Target, a DUF5615 family PIN-like protein from Cyanophyceae: MSLRLLIDEDSQAKRLVELLRDAGHDVITAREADLMAKPDSLVLDYARQSGRLVLTKNSNDFNILHRADPNHPGILVVY

Starting nanobody (VHH): QVQLQESGGGLVQAGGSLRLSCAASGITSGILAMAWYRQTPGKQRERIAIISNNGKTKYVDSVKGRFTISRDDAKNTMYLQMNSLIPEDTAVYYCNLLRIPGYRLEEFWGRGTQVTVSS

Modelled complex:
Amino acid sequence: MSLRLLIDEDSQAKRLVELLRDAGHDVITAREADLMAKPDSLVLDYARQSGRLVLTKNSNDFNILHRADPNHPGILVVY
Amino acid sequence: QVQLQESGGGLVQAGGSLRLSCAASGITSGILAMAWYRQTPGKQRERIAIISNNGKTKYVDSVKGRFTISRDDAKNTMYLQMNSLIPEDTAVYYCNLLRIPGYRLEEFWGRGTQVTVSS
């Protein structure tokens, strides 16, 4: 199974990005997509337009945006 | 709950070989990757080998050609064959499993097994 991911960053995400890429998943970070310091609504819009799941450790803001507009590939929560 | 248990570590002379095992128990659906890490005191844990759910493997340069990661899905067990060991391979070796059941990304670690390579 190969995932297409957009990772909402923090410093712990670096190891996870490398692991997922080495396992063959298509990963882009918020920094690479020029989304640093952007509202979560723009991050989710980017994920929708690019067909990517959002991977996050903190899903509350993304869950609010999902309820307002559920038209996107999905949100994965890191545990 | 997935639990990981390493075995096969120990003391070996330089030039020797060891095979590490990582047995996964519990529900193991949705595996994306399994990996071996190692750690020496005072240093960060380093991923040295990874095997994806489709069998793709990658190695860091320091072990490439000497170590082989493999998986036996029937036994839910991952292996690390370590050949041509050198004292620099002395470390605690940890197995790692990444899975996605539903919309949850979960990561699990074993407790580690000591490998000591004497000159």

The site joins a helical face of the target (R15 to A23) to a strand (I75 to Y79). The binder's CDR3 pairs with that strand, backbone to backbone, while binder I50 and L98 rest on the helix. Binder R47 and K58 form salt bridges with target D22, and binder E107 forms one with target R15. Numbering is sequential along each chain, not by an antibody scheme.

All structures and binding effects described here are predicted by computation, not measured. Each candidate is compared with the template, the best design so far, which is initially the starting nanobody.

## Candidate 1

S52N with R104N ranks level with the template and is not kept. In CDR2, N52 still touches target A23 and adds a hydrogen bond to its backbone. In CDR3, N104 retains the contact with target Y79 and also hydrogen-bonds to it. The added polar contacts bring no net gain, perhaps because they only replace bonds to water.

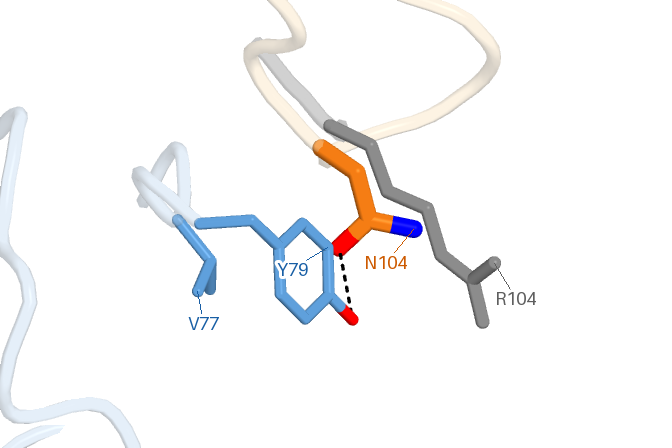
R104N near target V77 and Y79, with the old side chain gray, the new one orange and target residues blue. Throughout, dashed lines are the polar contacts of just the one model drawn; some don't hold up in repeat predictions, and the text doesn't count them.

## Candidate 2

N96S and I100V, both in CDR3, are predicted to be harmless, and the template stands. Serine gives up a marginal contact with target L19, while valine lies against target L76 as isoleucine does. That contact evidently survives the loss of a methyl group.

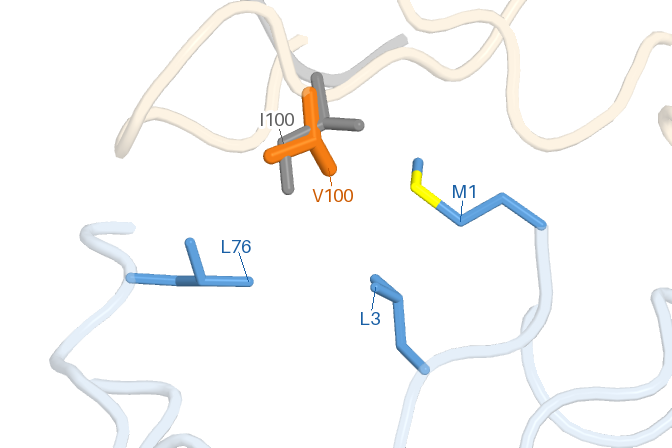
I100V with target M1, L3 and L76.

## Candidate 3

The CDR2 substitutions I50A, S52T and K58R leave the ranking essentially unchanged and are not adopted. Alanine surrenders most of the packing on target L19, D22 and A23, but threonine covers the last two. Arginine keeps the salt bridge to target D22 and reaches target E18. Binder R47 trades its own D22 salt bridge for a hydrogen bond to the backbone of target R15. Gains and losses appear to cancel.

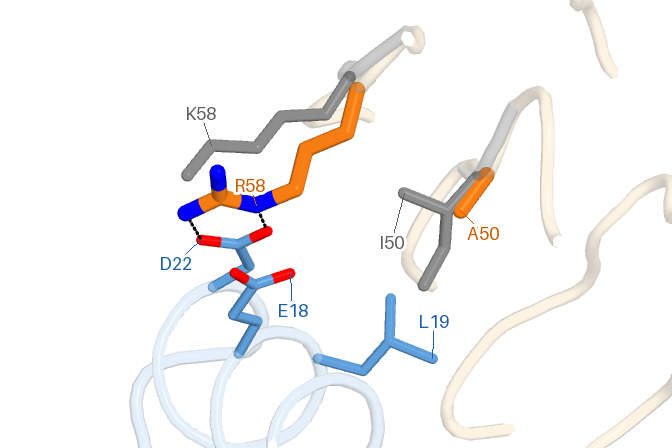
K58R and I50A with target E18, L19 and D22, the old binder laid onto the new pose.

## Candidate 4

With I50T and L98H, the modelled interface deteriorates, so the template stays. T50 loses target L19, H98 in CDR3 loses target L20, and binder Y37 no longer hydrogen-bonds to target R15. New contacts from CDR1 do not compensate. Polar groups probably suit this leucine-rich surface poorly, and since a candidate with alanine at 50 holds its rank, histidine is the stronger suspect.

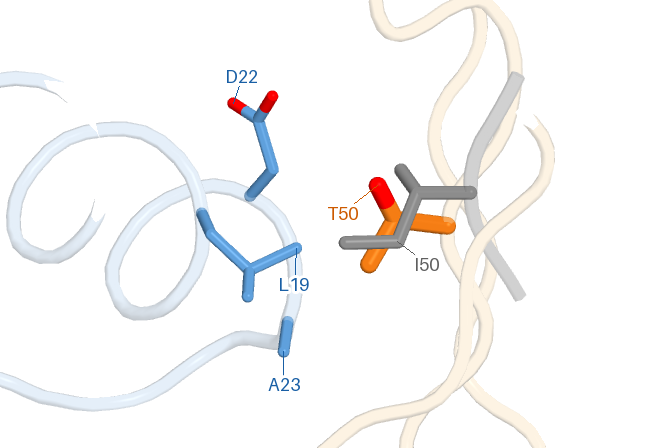
I50T with target L19, D22 and A23.

## Candidate 5

I100A with E106D is predicted to be neutral and is not kept. Even alanine at CDR3 position 100 contacts target L76, although binder Y103 loses its hold on that leucine. Neither acid at 106 makes a lasting contact. Bulk at 100 seems dispensable.

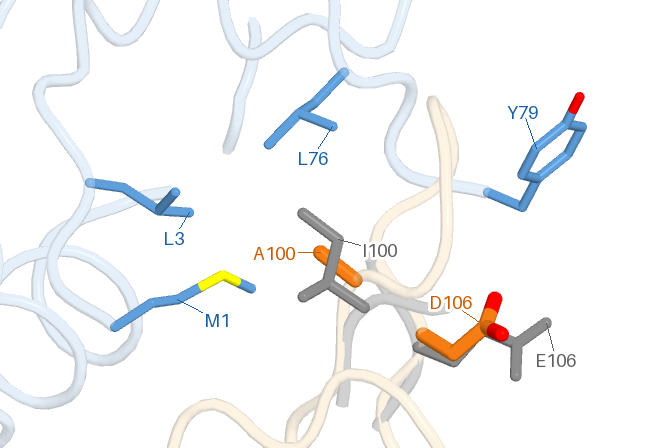
I100A and E106D with target M1, L3, L76 and Y79.

## Candidate 6

A33L with N54R ranks lower and is discarded. In CDR1, leucine presses on target L19 and A23, which alanine only grazes, and in CDR2 arginine reaches target M1. These added contacts do not explain the decline. Crowding at 33 or an unfavorable charge at 54 is possible.

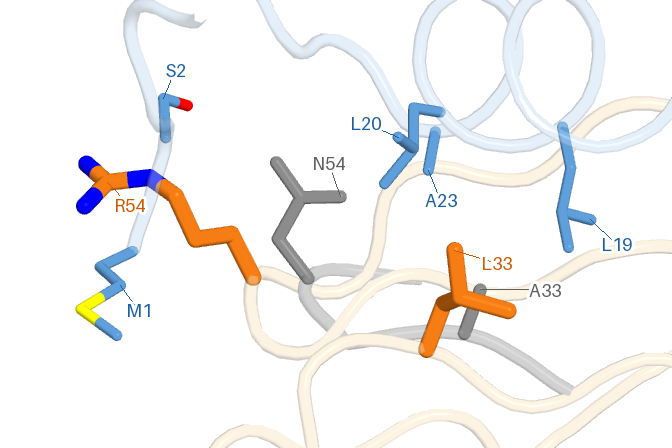
A33L and N54R with target M1, L19, L20 and A23.

## Candidate 7

S52F with G102L is predicted to bind far more weakly and is dropped. No reliable binding mode emerges. In the template, S52 sits against target A23 and G102 in CDR3 skims target L76. A phenyl ring may not fit beside the helix, or the loop may need glycine's flexibility.

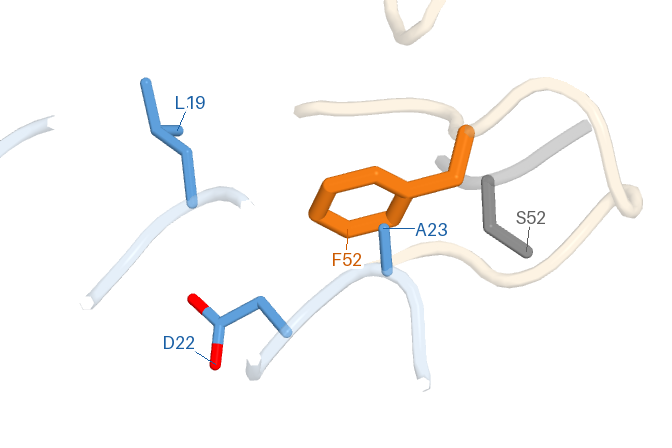
S52F with target L19, D22 and A23.

## Candidate 8

N54E and K56R, both in CDR2, have no appreciable predicted effect, and the template is retained. Unlike asparagine, glutamate touches target M1 and hydrogen-bonds to its backbone. Position 56 stays peripheral near target G24 with either basic residue. The new bond is not enough to lift this pair.

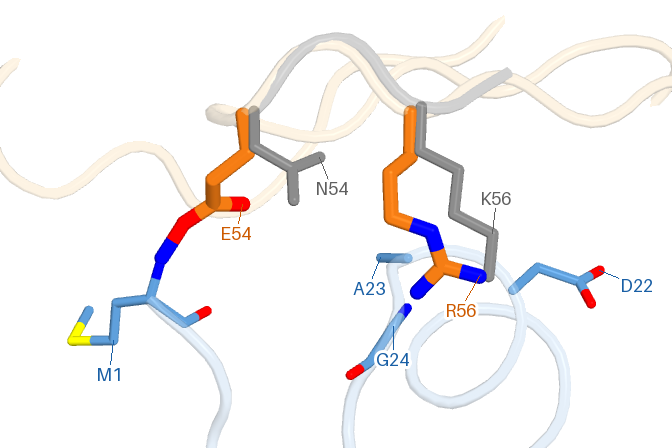
K56R and N54E with target M1, D22, A23 and G24.

## Candidate 9

Y103H, R104Y and L105N together rank far lower and are set aside. The complex cannot be placed with confidence. In the template, this CDR3 segment pairs with the backbone of target V77 and Y79, while L105 contacts target L16, L55 and V78. An amide in that hydrophobic pocket is a plausible cause, though it is not tested alone.

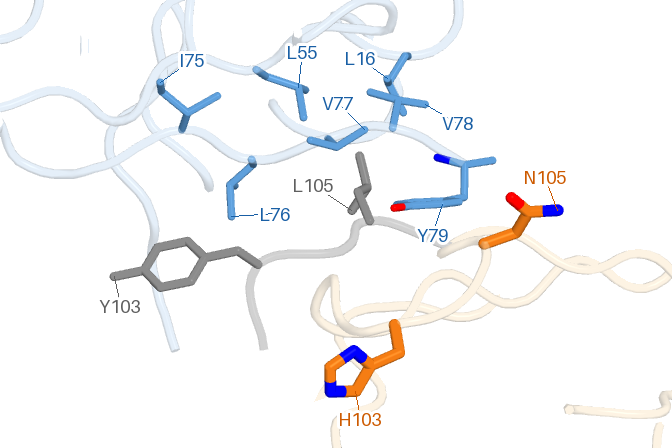
L105N and Y103H with target L16, L55 and I75 to Y79, the variant laid onto the template's pose.

## Candidate 10

The pair K58Y and R104L is predicted to be very harmful, and the template stands. The resulting pose is too uncertain to interpret. Tyrosine cannot reproduce the salt bridge from K58 to target D22, and leucine removes the polar end of the side chain lying on target Y79. Either loss could contribute.

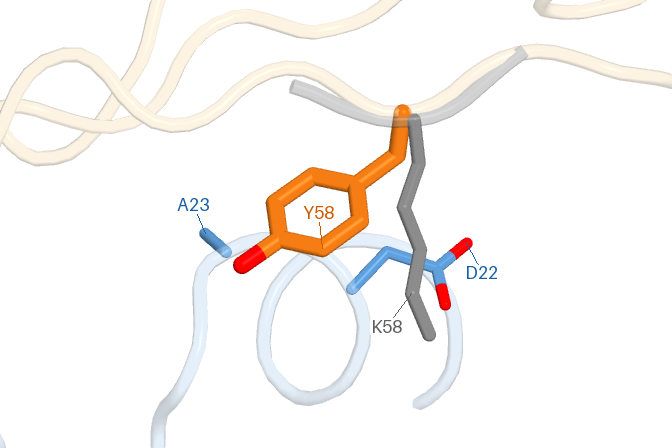
K58Y with target D22 and A23, the variant laid onto the template's pose.

## Candidate 11

N96D with Y103L ranks about the same and is not adopted. D96 only brushes target R15 and L19. L103 gives up tyrosine's contact with target L76 but preserves the backbone hydrogen bond to target V77, suggesting that the main chain matters more here than the ring.

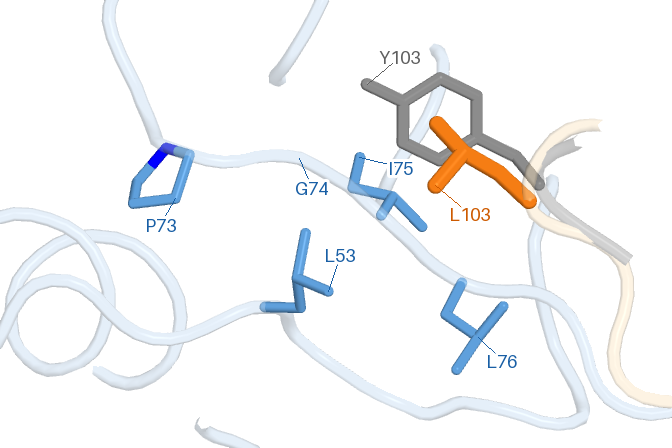
Y103L with target L53 and P73 to L76.

## Candidate 12

On combining S52F, N53Y and K58Q in CDR2, the modelled interface deteriorates sharply, and the candidate is dropped. No dependable pose remains. Aromatic rings replace small residues beside target A23 and M1, and glutamine lacks the charge that pairs with target D22. Phenylalanine at 52 and an uncharged 58 each recur from an earlier large decline, which implicates both without separating them.

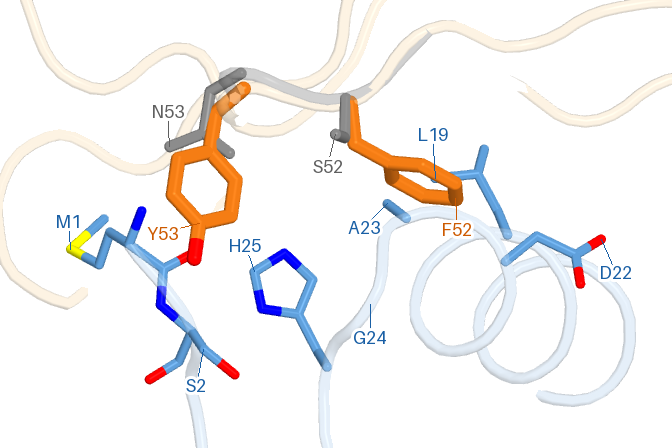
N53Y and S52F with target M1, L19, D22 and A23, the variant laid onto the template's pose.

## Candidate 13

R104I with L105Y is predicted to bind more weakly and is not kept. Its placement on the target is uncertain. Isoleucine puts a branched, nonpolar group where arginine meets target Y79, and tyrosine would bring a hydroxyl among target L16, L55 and V78. Burying that hydroxyl without a partner could be costly.

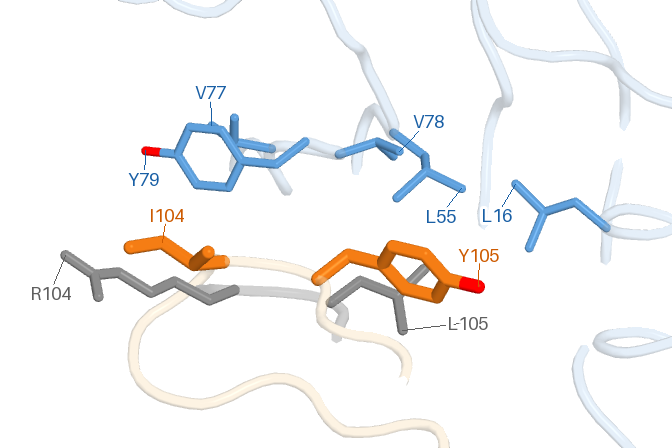
L105Y and R104I with target L16, L55, V77, V78 and Y79.

## Candidate 14

N54E, Y103K and E107D together rank higher, and this candidate becomes the template. E54 hydrogen-bonds to the backbone of target M1. K103 leaves target L76 but keeps the backbone bond to target V77, and the shorter D107 maintains the salt bridge with target R15. CDR1 also engages further: binder L32 meets target L20 and hydrogen-bonds through its backbone to target H25, while binder A33 contacts target L19. No single substitution can be credited, particularly as N54E also appears in a neutral candidate.

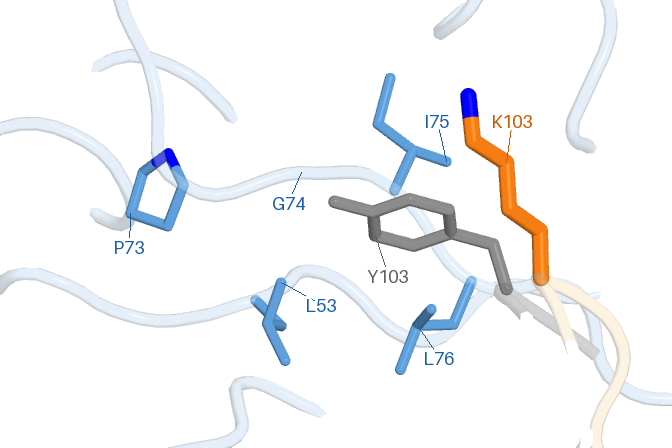
Y103K with target L53 and P73 to L76.

## Candidate 15

T28I in CDR1 and P101S in CDR3 are predicted to be helpful, and both enter the template. Neither position has a stable target contact before or after. Binder L105 forms a backbone hydrogen bond with target Y79 while losing contact with target V78. Removing proline may let CDR3 settle along the strand, but direct contacts do not explain the gain.

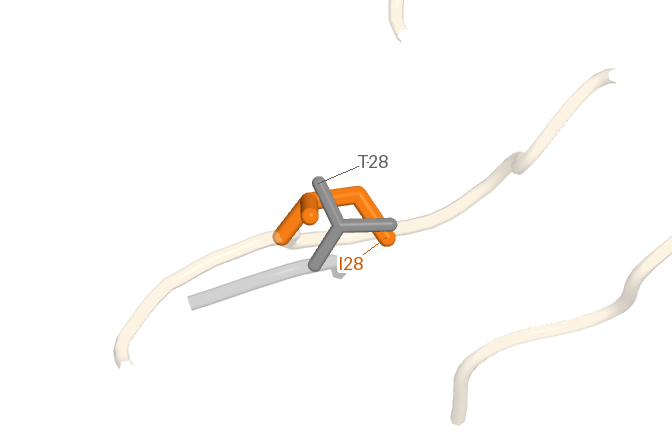
T28I, with no target residue close enough to be drawn.

## Candidate 16

With A33V and L105F, the modelled interface improves, and both are carried forward. Valine adds target A23 to alanine's contact with target L19. The template's L105 packs only against target L55, whereas phenylalanine also reaches target L16, L20 and V78 and keeps the backbone pairing with the strand. The ring appears to fill the pocket without the polar group of asparagine or tyrosine, and valine may fit at 33 where leucine is too long. Their separate contributions are unresolved.

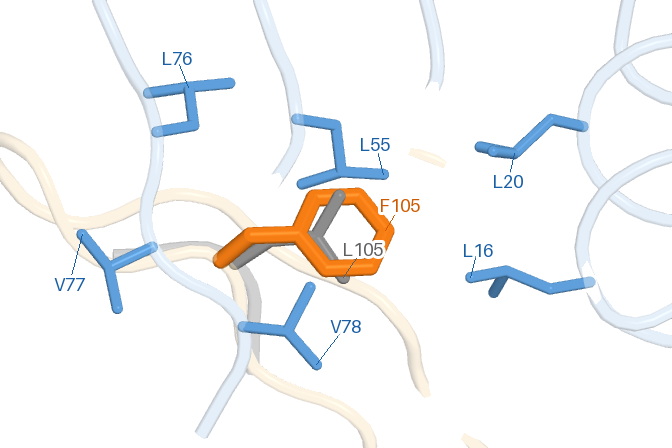
L105F with target L16, L20, L55 and L76 to V78.

## Candidate 17

G30D with E106D ranks alongside the new template and is not kept. CDR1 position 30 stays clear of the target, and either acid at 106 only grazes target Y79. Binder I50 loses contact with target A23 at no evident cost. Both substitutions seem too peripheral to matter.

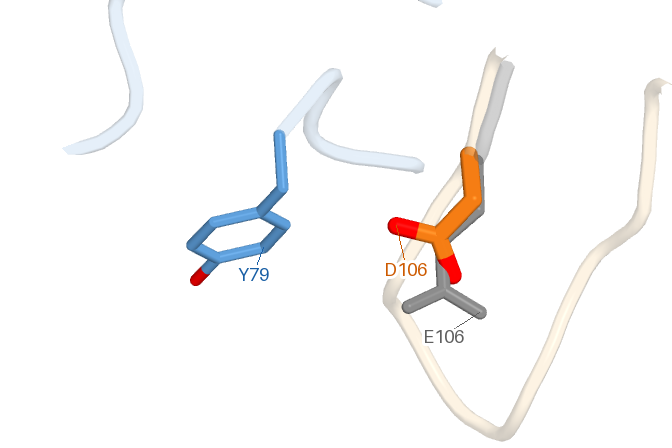
E106D with target Y79.

## Candidate 18

I31V and K56R are predicted to be harmless, leaving the template in place. CDR1 position 31 makes no persistent contact with either side chain. Arginine settles against target A23, whereas lysine only skirts target D22. As before, exchanging basic residues at 56 offers no apparent advantage.

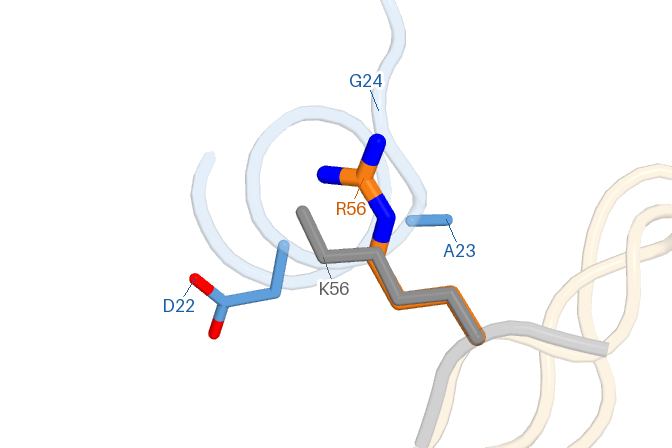
K56R with target D22, A23 and G24.

## Candidate 19

N96D with L98W is predicted to bind much more weakly and is discarded. In this template N96 hydrogen-bonds to target R15, a bond that aspartate loses. Tryptophan keeps target L16 and L19 but, like histidine, loses target L20. Because N96D is tolerated on the earlier template, poor fit of the large ring is the likelier cause, although the lost bond may contribute.

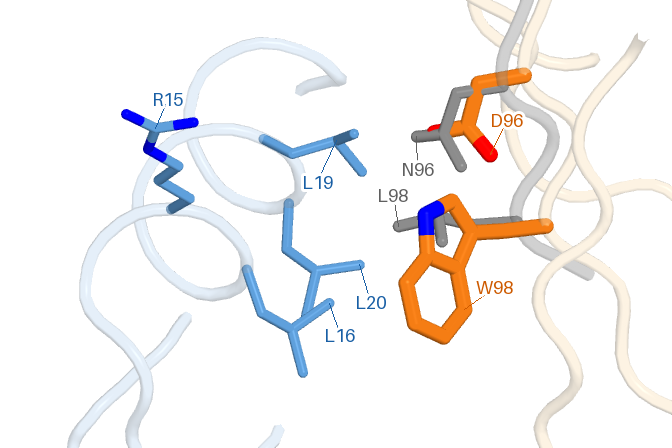
L98W and N96D with target R15, L16, L19 and L20.

## Final design and site preferences

The best design is candidate 16, which carries T28I, A33V, N54E, P101S, Y103K, L105F and E107D. It ranks far above the starting nanobody, and its interface is predicted with confidence.

Final sequence: QVQLQESGGGLVQAGGSLRLSCAASGIISGILVMAWYRQTPGKQRERIAIISNEGKTKYVDSVKGRFTISRDDAKNTMYLQMNSLIPEDTAVYYCNLLRISGKRFEDFWGRGTQVTVSS

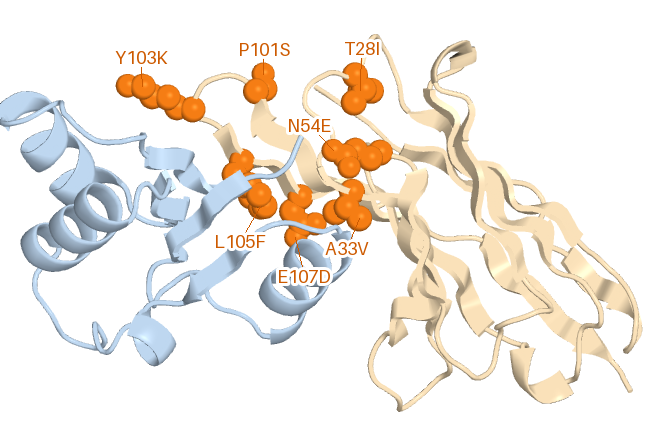
The whole final complex, with the target pale blue, the binder pale orange and side chains that differ from the start as orange spheres.

The predictions favor a binder whose CDR3 pairs with the backbone of target V77 and Y79 through positions 103 and 105. The adjoining hydrophobic surface, formed by target L16, L19, L20, L55 and V78, appears best served by phenylalanine at binder 105, leucine at 98 and a modest aliphatic residue such as valine at 33. Around it, the favored arrangement has basic residues at binder 47 and 58 for target D22, and an acid at 107, supported by Y37 and N96, for target R15. Binder 52 accepts small or polar residues, and 104 accepts arginine or asparagine. The side chains at 56, 100, 103 and 106 have some latitude.

The predictions disfavor candidates with polar groups at binder 105, rings at 52 or 98, no positive charge at 58, or a hydrophobic or aromatic residue at 104. Each of these is tested only alongside other substitutions, so each remains an inference.